Scientist: The target is human RNA-binding protein 26 (RBM26): TKLELRKVPPELNNISKLNEHFSRFGTLVNLQVAYNGDPEGALIQFATYEEAKKAISSTEAVLNNRFIKVYWHRE

The starting antibody Fv, numbered sequentially along each chain, is: VH: QVQLQESGAGLVKPSETLSLTCGVAGGSFSGYYWSWIRQPPGKGLEWIGEIYHSGSTNYNPSLKSRVTISVDTSKSQFSLKLSSVTAADTAVYYCARDSYSYFPSWGYFDYWGQGTLVTVSS VL: DIQMTQSPSILSASVGDRVTITCRASQSISSWLAWYQQKPGKAPTLVIYDASSLESGVPSRFSGTESGTEFTLTISSLQPDDFATYYCQQYDSYPLTFGQGTKLEIK

How does it sit?

Colleague: It has no dependable placement on the target. All structures and binding effects here are a model's predictions, presumably reasonable but never measured.

Scientist: True or false: VH F103D in CDR-H3 with VL Y94H in CDR-L3 would favor binding.

Colleague: False; predicted binding stays just as poor. Exchanging these aromatics for more polar residues leaves the pose unsettled.

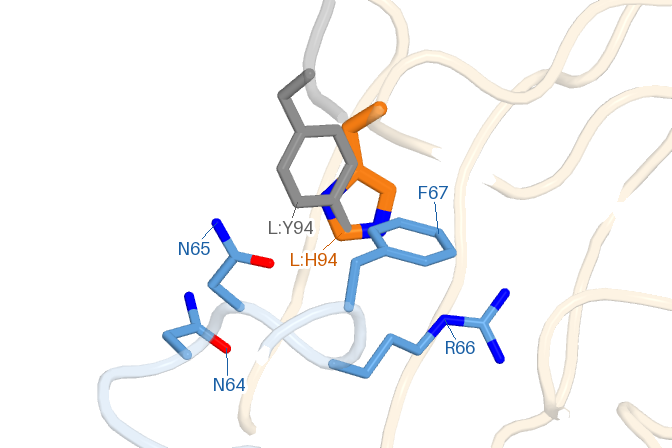
VL Y94H, with the old side chain gray, the new one orange, and target N64, N65, R66 and F67 blue. In every panel, a dashed line is a polar contact in that particular model; the text follows the consensus of the predictions, so the two can differ.

Scientist: Would it bind better or worse after VH D98L, S99G and P104G, all in CDR-H3?

Colleague: Neither, it should be equally poor. Removing an acid and adding flexible glycines yields no reliable placement.

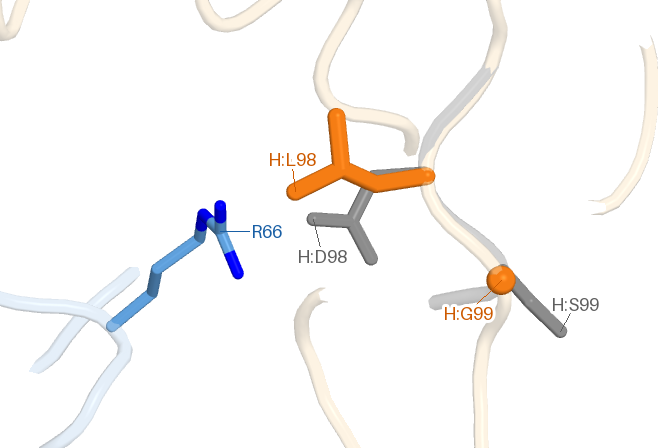
VH D98L and S99G near target R66, with the old binder overlaid on the new pose.

Scientist: Does VH D98H with S99G weaken or strengthen binding?

Colleague: Neither; the prediction is about steady, and the pose remains uncertain.

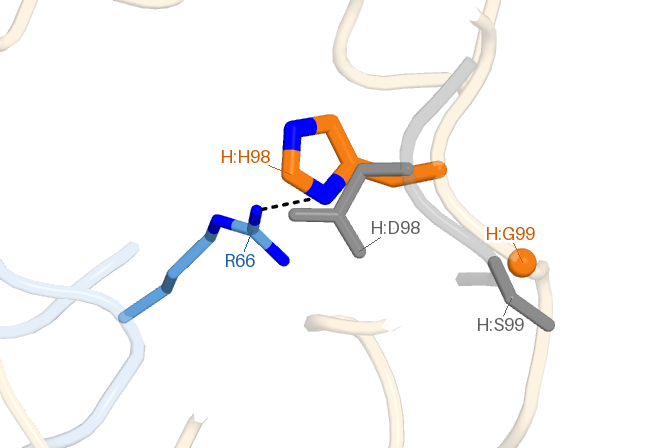
VH D98H and S99G near target R66.

Scientist: Tell me whether VH D98L with S99G affects binding.

Colleague: It doesn't appear to. With the proline retained, predicted binding is still poor.

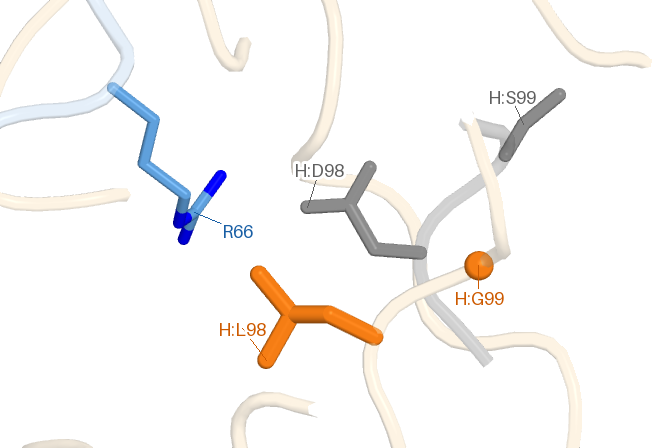
VH D98L and S99G near target R66.

Scientist: True or false: VH H53R in CDR-H2, with D98L and S99G, would favor binding.

Colleague: False; expected binding is unaffected. This added positive charge settles no pose, so the starting design remains the baseline.

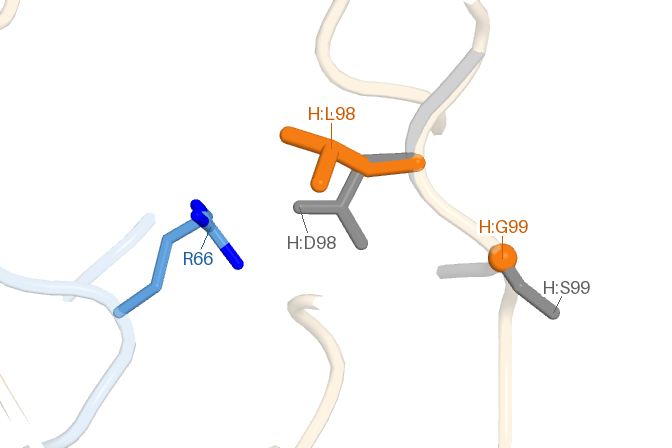
VH D98L and S99G near target R66, with the old binder superimposed on the new pose.

Scientist: Better or worse after VH D98L and S99G with VL S93R in CDR-L3?

Colleague: Better, by prediction, and this mutant becomes the baseline. VL R93 forms a salt bridge with target E40, while VH L98 grazes target R66 and G99 makes no lasting contact. The VH pair alone doesn't help, so the arginine makes the difference here, probably by anchoring the pose through charge pairing.

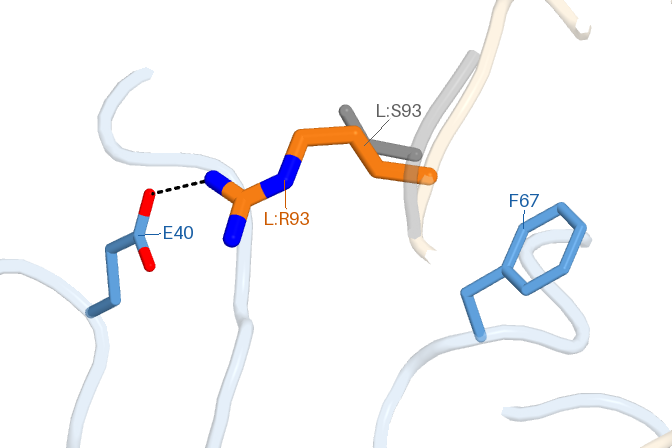
VL S93R near target E40 and F67.

Scientist: VL D50, in CDR-L2, has no stable contact, and VL R93 pairs with target E40. Does D50E with R93S weaken or strengthen binding?

Colleague: It weakens predicted binding, and the pose becomes uncertain again. Losing the salt bridge is the likely cause, though D50E could contribute.

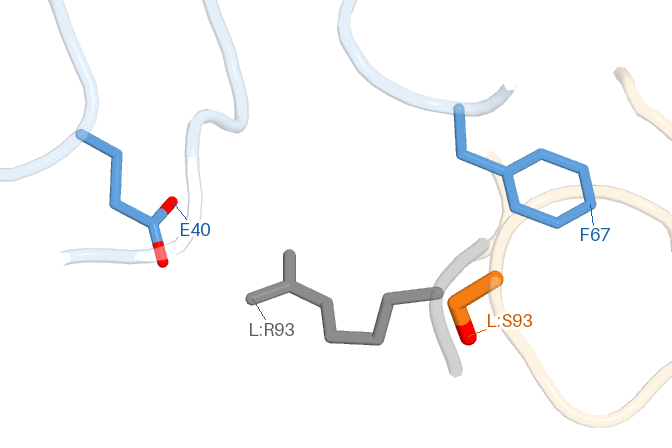
VL R93S near target E40 and F67.

Scientist: Tell me whether VH S54R, at a CDR-H2 position without lasting contacts, affects binding when combined with VL R93S.

Colleague: It seems to: modelled binding weakens, with no dependable pose. An arginine here apparently cannot replace the one facing target E40.

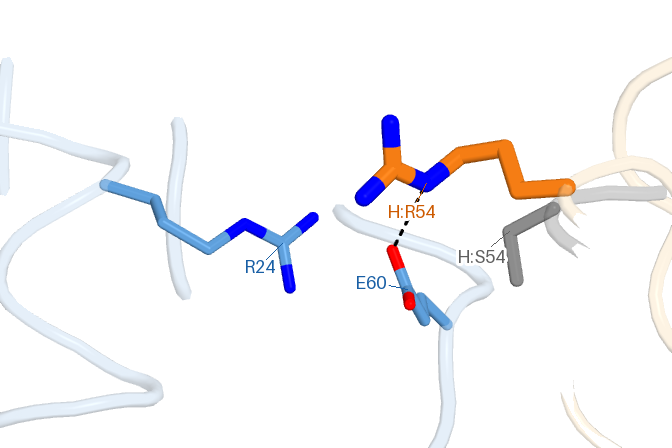
VH S54R near target R24 and E60, with the old binder overlaid on the new pose.

Scientist: In CDR-H3, VH L98 grazes target R66, and VH S105 hydrogen-bonds to that arginine's backbone. True or false: L98G with S105D would favor binding.

Colleague: True; the predicted gain is large, and both join the baseline. VH G98 makes a backbone hydrogen bond to target R66, and VH D105 forms a salt bridge with target K69. Glycine may let the loop approach more closely while aspartate complements the lysine, but their contributions can't be separated.

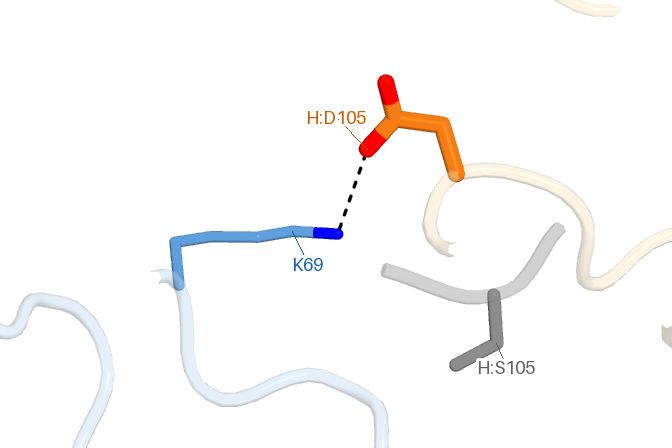
VH S105D near target K69, with the old binder superimposed on the new pose.

Scientist: VH Y102, in CDR-H3, rests against target T59. Better or worse after Y102T?

Colleague: Slightly worse in the prediction, so tyrosine stays. Threonine still meets T59, and VH P104 now lies against target R66. The smaller side chain may cover less surface.

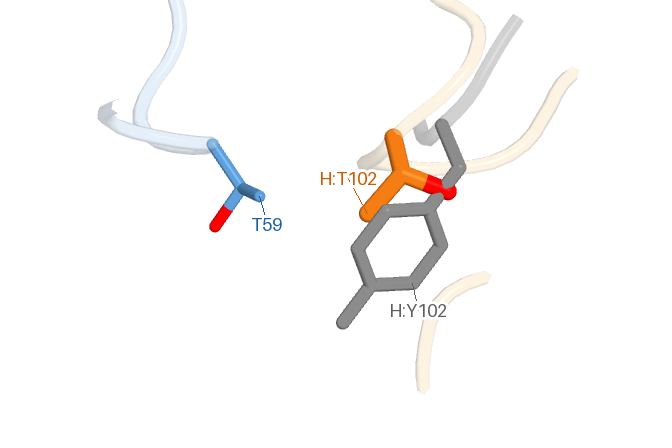
VH Y102T near target T59.

Scientist: Do VH H53Y and F103Y with VL D50K weaken or strengthen binding? None of the old residues consistently touches the target.

Colleague: They strengthen predicted binding, and all enter the baseline. The new residues make no stable contacts either, so contacts don't explain the gain, and no single substitution can take credit.

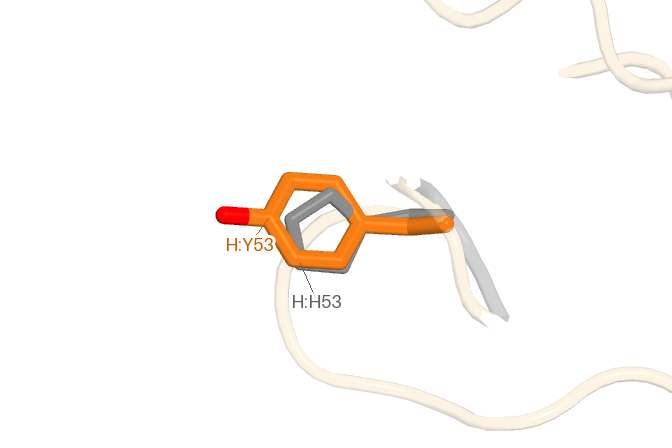
VH H53Y, with no target residue close enough to draw.

Scientist: In CDR-H3, VH P104 and W106 make backbone hydrogen bonds to target K69 and R66, respectively. Tell me whether P104T with W106T affects binding.

Colleague: It seems to: computed binding weakens. Both bonds survive, but VH G98 loses its bond to target R66, VH Y102 leaves target T59, and the VH D105 salt bridge breaks. Rigid proline and bulky tryptophan may hold the loop in shape.

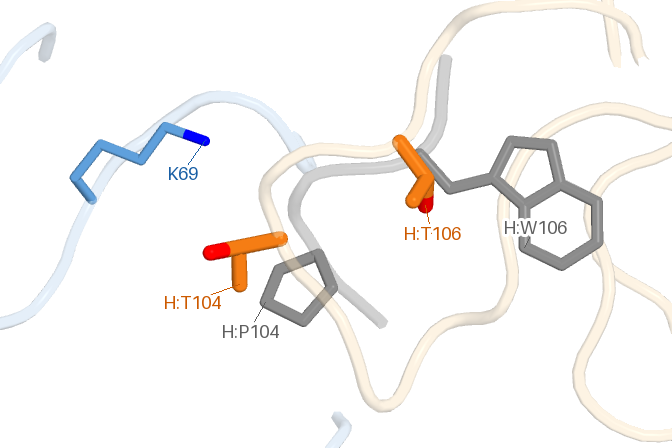
VH P104T and W106T near target K69.

Scientist: VL Y94, in CDR-L3, lies against target N65 and F67. True or false: Y94M would favor binding.

Colleague: False; it is predicted to disfavor binding greatly. Methionine keeps only the F67 contact, and the backbone hydrogen bonds from VH T57 to target N64 and VH P104 to target K69 disappear. VH S56 gains a hydrogen bond to target N64, but VL R93 now presses against the similarly charged target K7. The flat ring probably helps orient both chains.

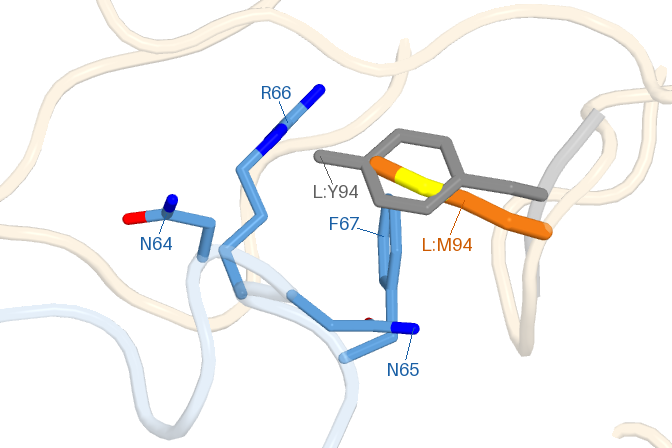
VL Y94M near target N64, N65, R66 and F67.

Scientist: VH W106 bonds to target R66 through its backbone. Better or worse after W106T alone?

Colleague: Worse, the model suggests. Threonine only brushes R66, and VH P104 loses its bond to target K69. So tryptophan matters even with the proline intact, plausibly by supporting the loop.

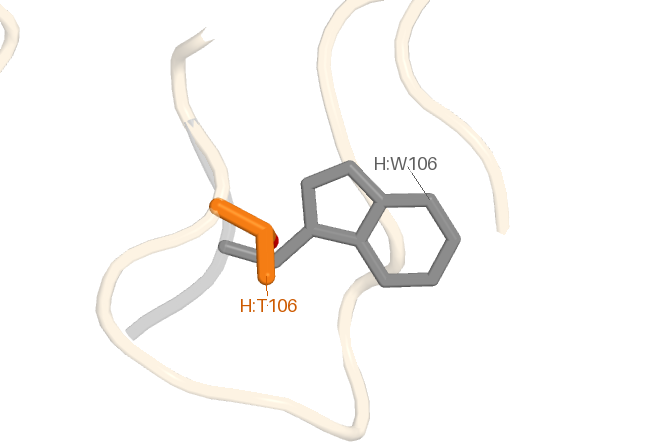
VH W106T, with no target residue near enough to show.

Scientist: VH G98 also bonds to target R66 through its backbone. Does G98S with W106T weaken or strengthen binding?

Colleague: It weakens expected binding, and the baseline stands. Serine hydrogen-bonds to R66, but VH T106 hardly reaches that residue, and VH P104 again loses its bond to target K69. Serine apparently can't compensate for the missing tryptophan.

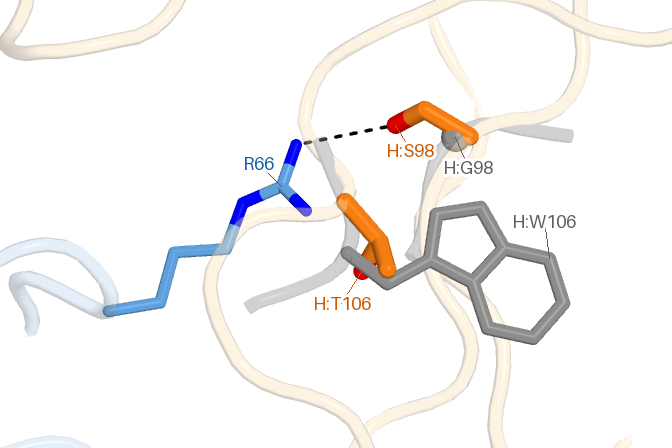
VH G98S and W106T near target R66.

Scientist: Which design comes out best?

Colleague: The one carrying VH H53Y, D98G, S99G, F103Y and S105D with VL D50K and S93R: VH: QVQLQESGAGLVKPSETLSLTCGVAGGSFSGYYWSWIRQPPGKGLEWIGEIYYSGSTNYNPSLKSRVTISVDTSKSQFSLKLSSVTAADTAVYYCARGGYSYYPDWGYFDYWGQGTLVTVSS VL: DIQMTQSPSILSASVGDRVTITCRASQSISSWLAWYQQKPGKAPTLVIYKASSLESGVPSRFSGTESGTEFTLTISSLQPDDFATYYCQQYDRYPLTFGQGTKLEIK

It is predicted to bind far better than the start, with moderate confidence in the interface.

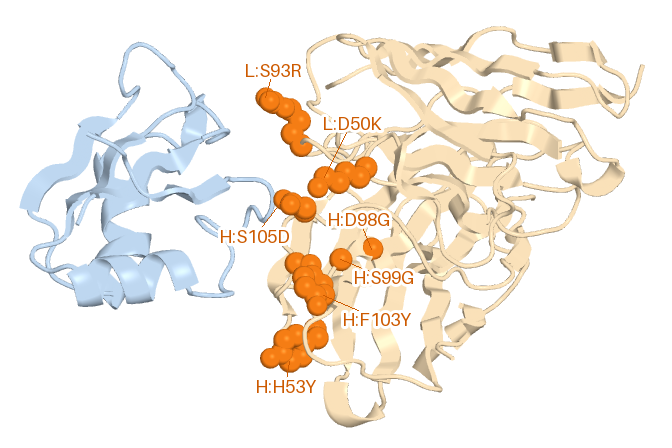
The final complex, with the target pale blue, the binder pale orange, and side chains that differ from the start as orange spheres.

Scientist: What does this target want from a binder?

Colleague: The predictions favor complementary charges across a site made mostly of loops. Acids at VH E50, VH D105 and VL D92 meet target R66, K69 and K7, respectively, while basic VL R93 meets target E40.

They also favor aromatic and nonpolar packing: VL Y94 against target N65 and F67, VL L96 against F67, VH Y33 against R66, and VH Y102 against T59. VH T57 and N58 hydrogen-bond to target N64. CDR-H3 offers its backbone to target R66 and K69, apparently helped by tiny VH G98, rigid P104 and bulky W106.

Avoid trading the VL Y94 ring for flexible methionine, shrinking VH W106 or, less seriously, Y102, and removing the positive charge at VL R93.